# Side-chain replacements in a nanobody against a DUF4313 protein

The target is a DUF4313 domain-containing protein from Flavobacteriaceae.

Target sequence: MKIRIRGNSVRFRLTKDEVEILCRTNYIEEITNFPSIDFSYAVGVSDVKELAIDFTNNKIFLHVPEKLIEGWYFNNKVGFSHTAPTNNNRTIDILLEKDFTCLEDRGEDESNNYPNPKSLAN

Starting nanobody, numbered sequentially along the chain: QVQLQESGGGLVQAGGSLRLSCAASGTSDPISWMGWYRQAPGKEREFVATIVSGDYKNYADSVKGRFTISRDNAKNTVYLQMNSLKPEDTAVYYCAVKLRSNSLEEYWGQGTQVTVSS

The two are predicted to dock like this:
Amino acid sequence: MKIRIRGNSVRFRLTKDEVEILCRTNYIEEITNFPSIDFSYAVGVSDVKELAIDFTNNKIFLHVPEKLIEGWYFNNKVGFSHTAPTNNNRTIDILLEKDFTCLEDRGEDESNNYPNPKSLAN
Amino acid sequence: QVQLQESGGGLVQAGGSLRLSCAASGTSDPISWMGWYRQAPGKEREFVATIVSGDYKNYADSVKGRFTISRDNAKNTVYLQMNSLKPEDTAVYYCAVKLRSNSLEEYWGQGTQVTVSS
């Protein structure tokens, strides 16, 4: 599972197997073991109306309404987005997306990614 | 080897209560996610409730307000308090856990039968 943070924008990208796990168990988490402390980021189904995100206890938790991901493993929906207010009169952009196969070789294992829509259209 | 032991199932009259327990053993890894699922005869296994680290809880709409999930981290045990039981709650209830070190794999108990008579 990939996370991208750029200022007040947070993007989660899930492989095919990770989308299946999220839809099946309503939760997926990844841990980065730093020398002093562990950091984690997770996607979980919660009782929320829209995508919501927060950072507590060294964990970024993306809360997802169940209805948004219902059937997501099987359909062609790329992902979901929401812009939420923060406590500083600012906003945070939240993206949850399928991880598509890169057209460029990066030396990463992409065998479990979704097919790139551009490669399928040809 | 993670091993899960469910207990607390049984026969109860409609409107009654049961408390399910699931104890996890055979691992030194912290448990990050614990859940309850159920399967009625001839139906697919369905989500009931989950609890994650930090006490975030989630419930299926069919059980909201009637069921309560909780955990005891010292005992590696998850509980499901089931109140106001209905005949449609009749199922085998399975507990599931994920280890903190691997969220891609869950471990399942053998299940405990809950039967609610009208």
């Amino acid at each position: 599972m990939k996370i991208r943070i750029r200022g007040n924008s947070v993007r989660f990208r899930l492989t095919k197997d990770e989308v299946e796990i999220l839809c099946r168990t309503n939760y997926i988490e990844e841990i980065t073991n730093f020398p002093s402390i562990d950091f984690s980021y997770a996607v979980g189904v919660s009782d929320v109306k829209e995508l919501a995100i927060d950072f507590t206890n060294n964990k970024i938790f993306l809360h997802v309404p169940e209805k948004l991901i219902e059937g997501w493993y099987f359909n062609n929906k790329v992902g979901f987005s929401h812009t939420a207010p923060t406590n500083n009169n600012r906003t945070i952009d939240i993206l949850l997306e399928k991880d598509f196969t890169c057209l460029e070789d990066r030396g990463e294992d992409e065998s479990n990614n979704y097919p790139n829509p551009k490669s399928l259209a040809n | 080897q993670v091993q899960l032991q469910e207990s607390g199932g049984g026969l109860v009259q409609a409107g009654g209560s049961l408390r399910l327990s699931c104890a996890a053993s055979g691992t030194s890894d912290p448990i990050s996610w614990m859940g309850w699922y159920r399967q009625a005869p001839g139906k697919e296994r369905e989500f009931v409730a989950t609890i994650v680290s930090g006490d975030y809880k989630n419930y299926a709409d069919s059980v909201k307000g009637r069921f309560t999930i909780s955990r005891d981290n010292a005992k590696n045990t998850v509980y499901l308090q089931m109140n106001s039981l209905k005949p449609e709650d009749t199922a085998v209830y399975y507990c599931a856990v994920k280890l903190r070190s691997n969220s891609l794999e869950e471990y399942w108990g053998q299940g405990t039968q809950v039967t609610v008579s009208s």

Every structure and outcome here is a computed prediction, with no laboratory measurement behind it.

## Y56Q + L104F

What is the net effect of Y56Q + L104F on the template, the best design so far?

A large loss in predicted binding. In the starting nanobody, Tyr56 of CDR2 rests against target Phe61, and Leu104 of CDR3 against target Ile21 and Ile28. The mutant has no reliable pose, so neither replacement can be singled out.

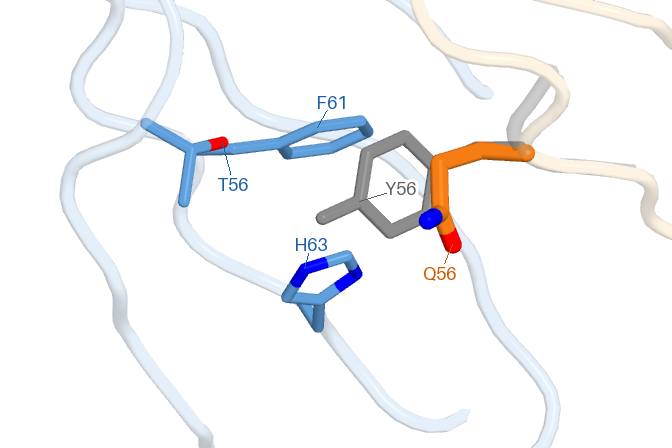
Y56Q overlaid on the template's pose near target Thr56, Phe61 and His63, with the old side chain gray, the new one orange and target residues blue. Only one of the repeated predictions is pictured each time, with dashes for its possible hydrogen bonds; a bond that most other predictions lack is treated as absent in the text.

## Y56D + L104I

Would Y56D + L104I make a stronger or weaker binder?

Much weaker, by prediction, with no dependable pose. Aspartate puts a charge where a ring met target Phe61, and isoleucine moves the branch of a side chain that fitted against target Ile21 and Ile28. Either could spoil the packing.

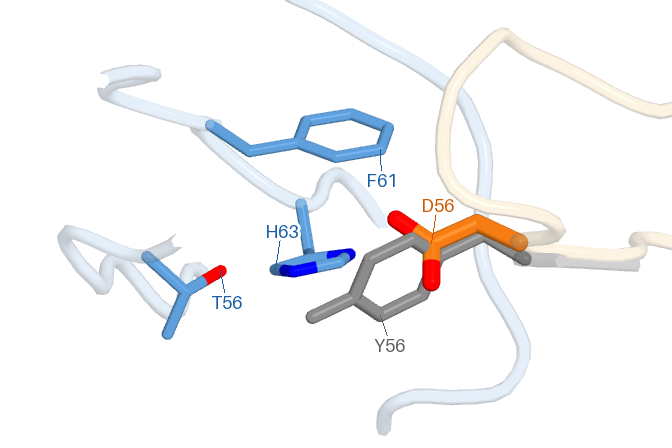
Y56D with target Thr56, Phe61 and His63.

## V52A + Y56W

Does V52A + Y56W help or harm binding?

Neither, really, in the model. In CDR2, Ala52 keeps valine's contact with target Tyr27. Trp56 still meets target Phe61, extends to Tyr27, Gly44 and Val45, and hydrogen-bonds to Ser46. A large ring appears tolerated, but the wider contact brings no net gain and the template stays.

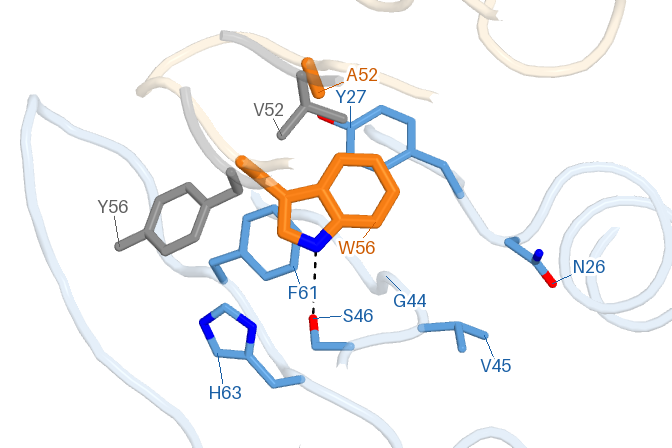
V52A + Y56W with target Tyr27, Gly44, Val45, Ser46 and Phe61.

## S53D + N58R

Does S53D + N58R weaken or strengthen the grip on the target?

It strengthens the predicted grip. In CDR2, Asn58 only leaned on target Val45. Arg58 keeps that contact, packs against and hydrogen-bonds to target Asn26, and forms a salt bridge with Glu66. Position 53 makes no stable contact before or after, so the long, positive arginine is the likelier cause. Although framework Tyr37 loses its hydrogen bond to the target's Arg24 backbone, this mutant becomes the template.

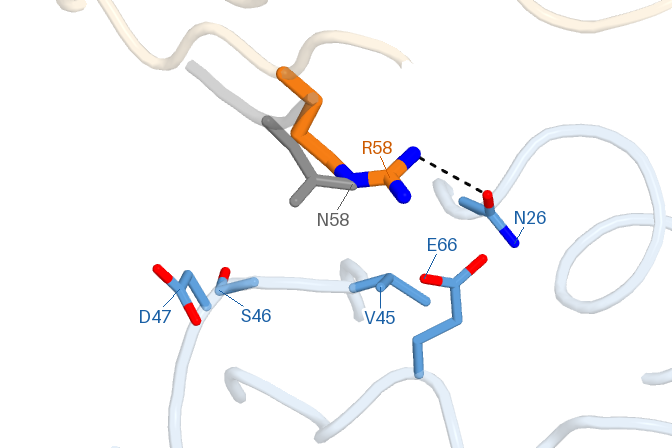
N58R with target Asn26, Val45 and Glu66.

## R58P + R100N

How does R58P + R100N bind compared with the template?

It is expected to bind far more weakly, and no convincing pose emerges. Proline cannot reproduce Arg58's bonds to target Asn26 and Glu66. In CDR3, Arg100 paired with target Glu29 and lay against Ile31, whereas asparagine is short and neutral. Losing charge complementarity at either site could be responsible.

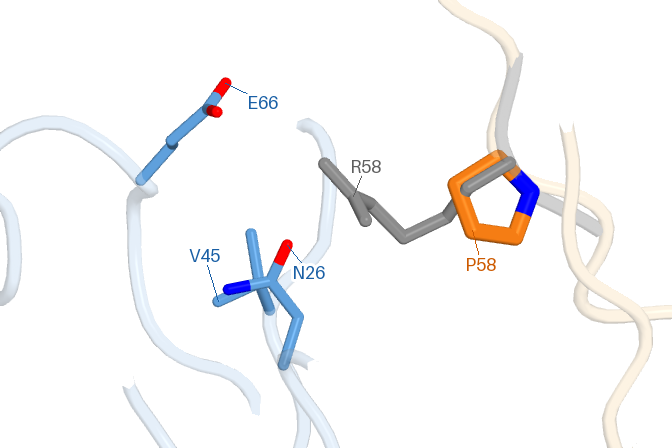
R58P overlaid on the template's pose near target Asn26, Val45 and Glu66.

## R100I + S103H

True or false: would R100I + S103H favor binding?

False; it is predicted to disfavor binding. Ile100 touches target Glu29 and Ile31 but cannot form arginine's salt bridge. In CDR3, Ser103 lay against target Ile28 and Glu29, bonding to the latter's backbone. His103 instead hydrogen-bonds to Glu18 and packs against Glu18, Ile28 and Glu30. The lost charge pair may outweigh these new contacts.

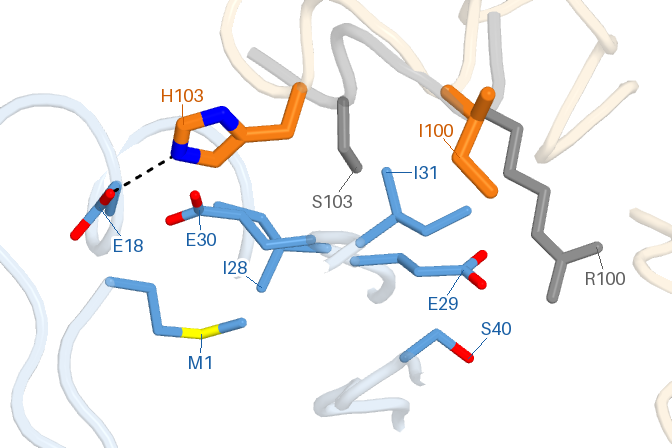
R100I + S103H with target Glu18, Ile28, Glu29, Glu30 and Ile31.

## W33G + K98R

What is the net effect of W33G + K98R?

A large computed loss in binding. Trp33 of CDR1 covered target Thr25 and Tyr27, while glycine makes no lasting contact. In CDR3, Arg98 preserves lysine's hydrogen bonds to target Thr25 and the Tyr27 backbone, which makes the flexible glycine the likelier problem. Binder Asp53 also ends up near target Glu29, a like charge.

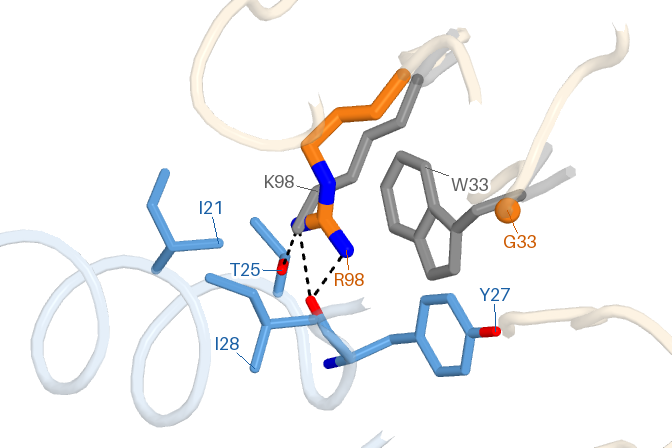
W33G + K98R with target Ile21, Thr25, Tyr27 and Ile28.

## S32F + W33S

Would S32F + W33S give a stronger or weaker binder?

Far weaker, according to the prediction. Phenylalanine cannot make the hydrogen bond from CDR1's Ser32 to target Glu29, and serine removes the ring lying over target Thr25 and Tyr27. With the pose uncertain, their effects cannot be separated.

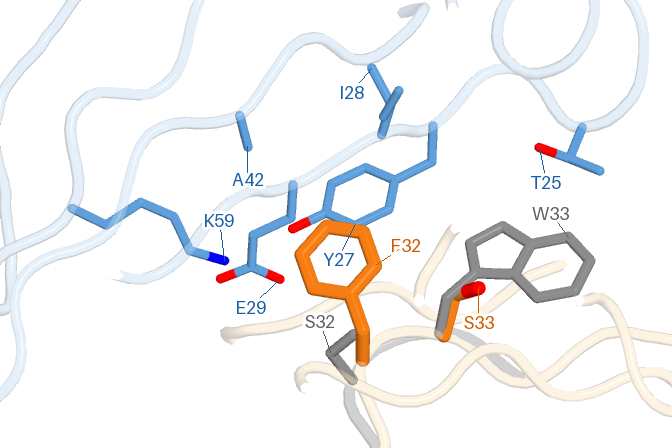
S32F + W33S overlaid on the template's pose near target Thr25, Tyr27 and Glu29.

## R100D + S103K

Does R100D + S103K help or harm?

It harms predicted binding severely, leaving no trustworthy pose. Aspartate reverses the charge that paired with target Glu29, so repulsion is plausible. Lysine also puts a long chain where the small Ser103 bonded to that glutamate's backbone.

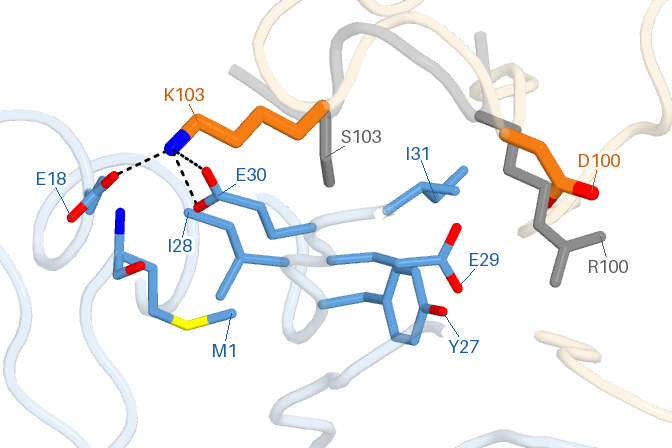
R100D + S103K with target Glu18, Ile28, Glu29, Glu30 and Ile31.

## S101Y + S103V

Is the grip weakened or strengthened by S101Y + S103V?

The modelled grip is greatly weakened, and the pose is unresolved. Ser101 of CDR3 only grazed target Ile31, and tyrosine adds considerable bulk there. Valine removes Ser103's hydroxyl beside target Glu29, perhaps a poor trade on such a polar surface.

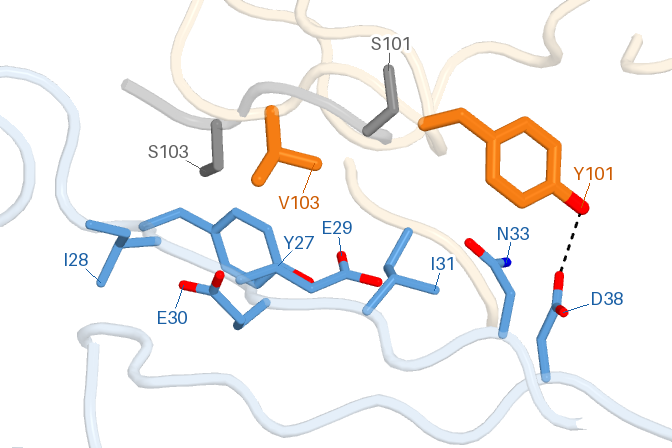
S101Y + S103V with target Ile28, Glu29, Glu30 and Ile31.

## K98Y + L104Y

How does K98Y + L104Y compare with the template?

It is predicted to bind much more weakly. Tyr98 touches target Thr25 but loses lysine's hydrogen bonds to Thr25 and the Tyr27 backbone. Tyr104 meets target Ile21, whereas leucine lay against Glu18 in this template. The nanobody shifts and its Ser103 loses hold of target Ile28 and Glu29, suggesting that the rings fit poorly.

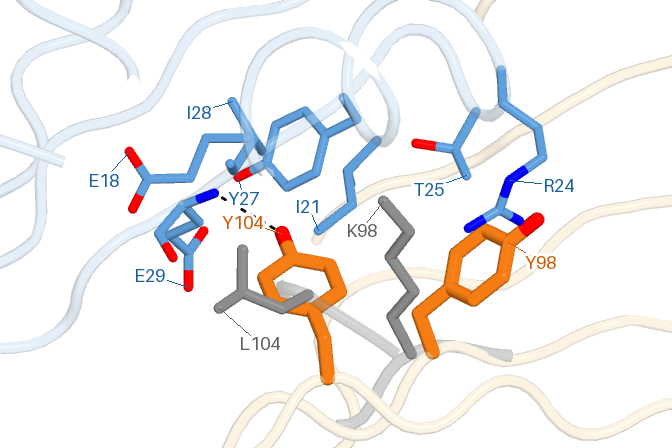
K98Y + L104Y with target Glu18, Ile21, Thr25 and Tyr27.

## K98R + S103H

True or false: would K98R + S103H favor binding?

True, as modelled. Arg98 retains the hydrogen bonds to target Thr25 and the Tyr27 backbone. His103 trades serine's Glu29 contacts for a hydrogen bond to target Glu18 and packing against Glu18, Ile28 and Glu30. Binder Tyr37 and Tyr56 gain bonds to the target backbone at Arg24 and Asn26, respectively.

Both replacements appeared earlier in poorer mutants, which suggests that their partners, W33G and R100I, caused those losses. This mutant becomes the template.

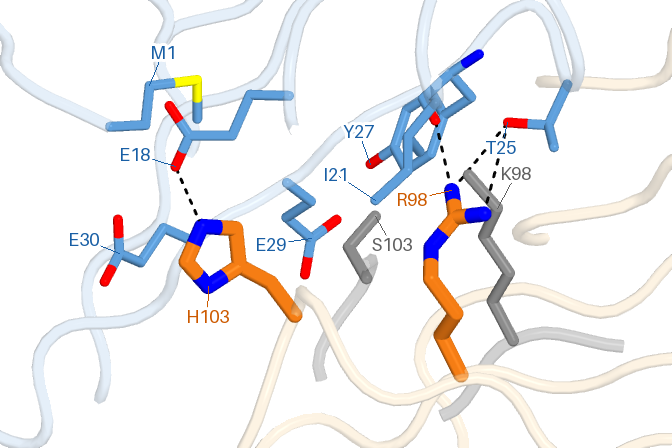
K98R + S103H with target Glu18, Thr25, Tyr27, Glu29 and Glu30.

## V52W + R100W

What net effect does V52W + R100W have?

A large loss in expected binding. Trp52 spreads from target Tyr27 onto Asn26 and Val45, but binder Tyr56 loses its Asn26 and Tyr27 contacts, possibly through crowding. Trp100 lies against target Glu29 and Ile31 without arginine's salt bridges to Glu29 and Asp38. Added bulk seems a poor substitute for charge.

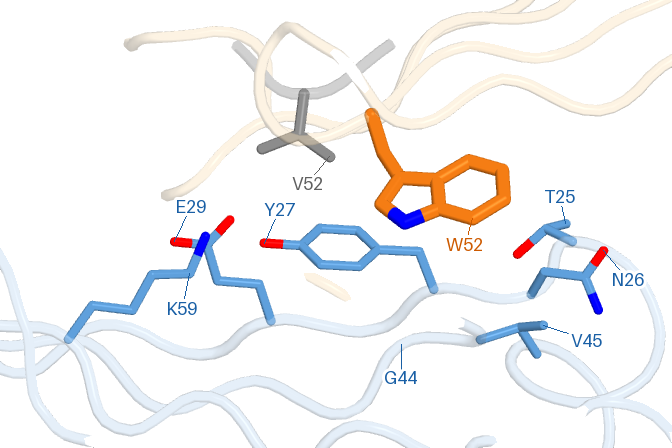
V52W with target Asn26, Tyr27 and Val45.

## D53P + Y56K

Is D53P + Y56K a stronger or weaker binder?

Much weaker in the prediction. Asp53 merely brushed target Lys59, while proline meets Tyr27 and may constrain CDR2. Lys56 keeps contact with target Phe61 and bonds to Ser46, but gives up tyrosine's packing on Tyr27 and Gly44 and its backbone bonds to Asn26 and Val45. A slender chain probably fills this site less well than a ring.

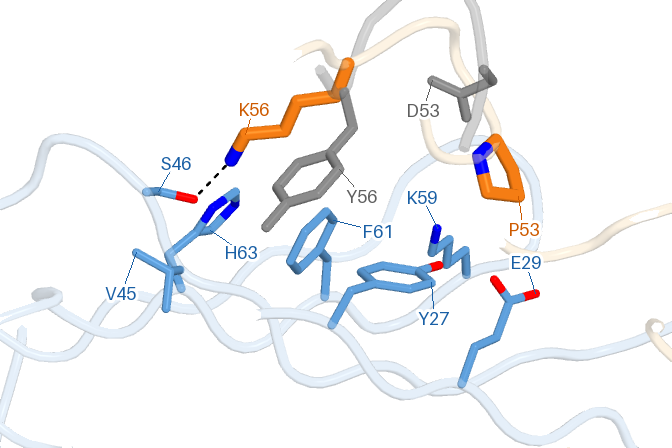
D53P + Y56K with target Tyr27, Val45, Ser46, Lys59 and Phe61.

## R98Y + H103Y

Does R98Y + H103Y help or harm binding?

It does heavy harm to computed binding, and no pose is credible. Arg98 bonded to target Thr25 and Tyr27, and His103 to Glu18. Tyrosine can donate a hydrogen bond too, but its long, rigid ring may misplace the donor at either site.

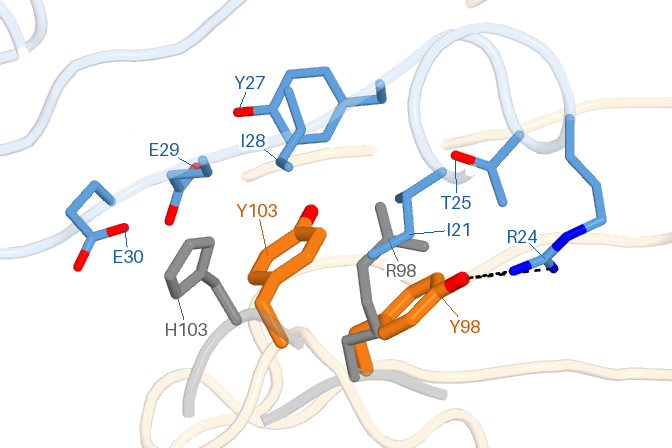
R98Y + H103Y with target Thr25, Tyr27, Ile28 and Glu30.

## W33A + G54E

Does W33A + G54E weaken or strengthen the grip?

It strengthens the grip in the model. Ala33 gives up tryptophan's packing and only skims target Tyr27, and position 54 in CDR2 has no stable contact before or after. Binder Ser32 gains a hydrogen bond to target Glu29 and framework Phe47 meets Asn26. However, Tyr37 loses its bond and framework Asp61 approaches the like-charged target Glu66.

These contacts do not clearly explain the gain. Trp33 is dispensable here, so the earlier glycine and serine mutants probably suffered from more than a missing ring. This mutant becomes the template.

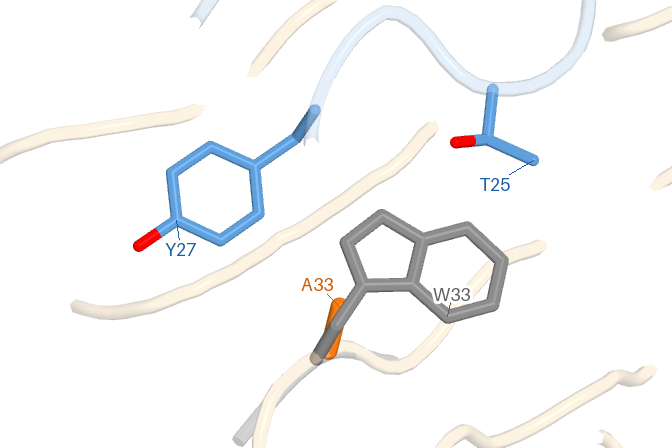
W33A with target Thr25 and Tyr27.

## R98V + H103G

How does R98V + H103G bind relative to the template?

Far more weakly, by prediction, without a well-defined pose. Valine lacks arginine's reach and its donors for target Thr25 and the Tyr27 backbone. Glycine removes the ring that met target Glu18, Ile28 and Glu30. CDR3 probably loses much of its anchoring.

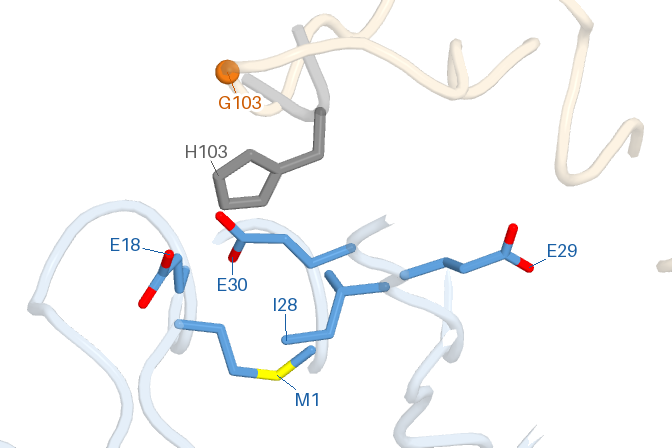
H103G with target Glu18, Ile28, Glu29 and Glu30.

## S32K + E106W

True or false: would S32K + E106W favor binding?

False; it is predicted to disfavor binding strongly, and the pose is uncertain. Tryptophan removes the salt bridge between CDR3's Glu106 and target Arg24. Lysine could in principle pair with target Glu29, but may be too long for Ser32's place.

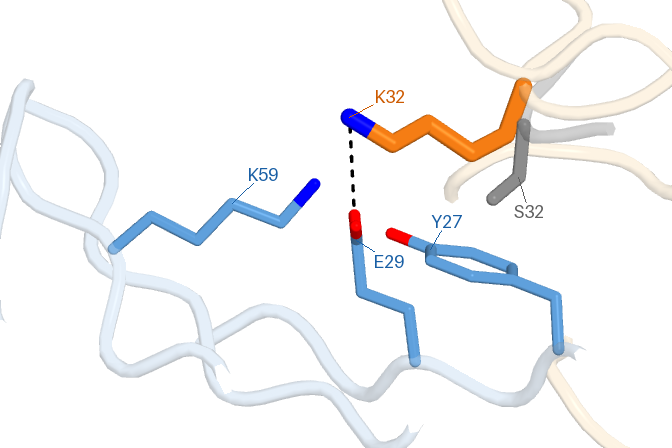
S32K with target Tyr27, Glu29 and Lys59.

## Y56H + H103K

What is the net effect of Y56H + H103K?

A large loss in predicted binding. His56 touches target Phe61 and His63 but loses tyrosine's backbone bonds and its packing on Tyr27, Gly44 and Val45. Lys103 keeps histidine's packing and forms salt bridges with target Glu18 and Glu30. Those look favorable, so the smaller ring at 56 is the likelier cause.

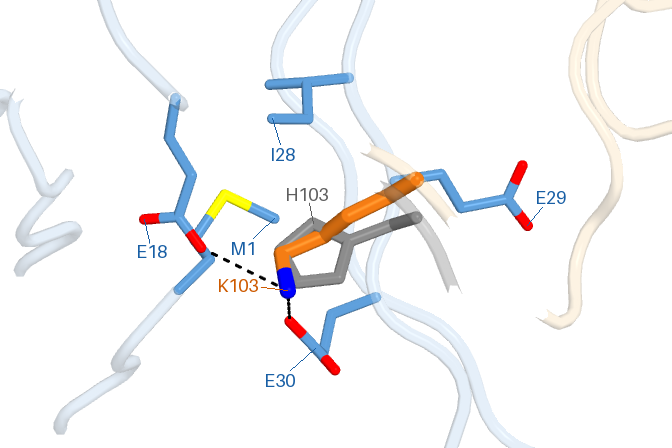
H103K with target Glu18, Ile28, Glu29 and Glu30.

## What this target wants

The best design carries W33A + S53D + G54E + N58R + K98R + S103H. It has a confidently modelled interface and is predicted to bind far better than the starting nanobody.

Final sequence: QVQLQESGGGLVQAGGSLRLSCAASGTSDPISAMGWYRQAPGKEREFVATIVDEDYKRYADSVKGRFTISRDNAKNTVYLQMNSLKPEDTAVYYCAVRLRSNHLEEYWGQGTQVTVSS

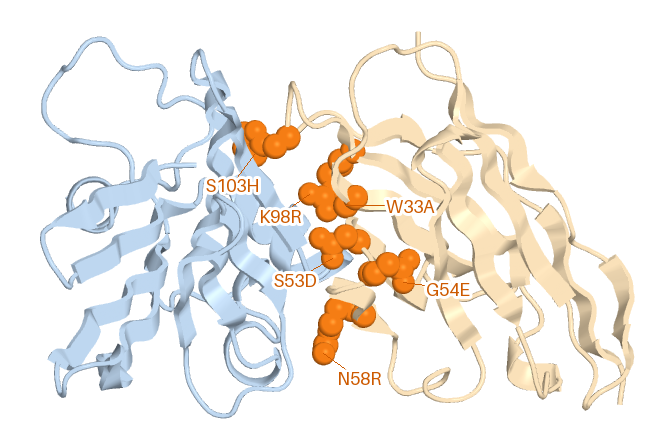
The final complex, with the target pale blue, the binder pale orange and side chains that differ from the start as orange spheres.

In CDR2, the predictions favor a large aromatic at 56, against target Tyr27, Gly44, Val45 and Phe61, and arginine at 58, reaching Asn26 and Glu66. A compact residue suits position 52, beside target Tyr27.

In CDR3, they favor a long hydrogen-bond donor at 98 for target Thr25 and the Tyr27 backbone, arginine at 100 for Glu29, histidine at 103 for Glu18, and glutamate at 106 for Arg24. In CDR1, Ser32 supplies a small donor for target Glu29, and alanine suffices at 33.

Because replacements came in pairs, individual roles remain inferences. Even so, the predictions argue against removing the positive charge at 100, placing tyrosine or valine at 98, shrinking the ring at 56, or adding bulk at the expense of existing hydrogen bonds and salt bridges.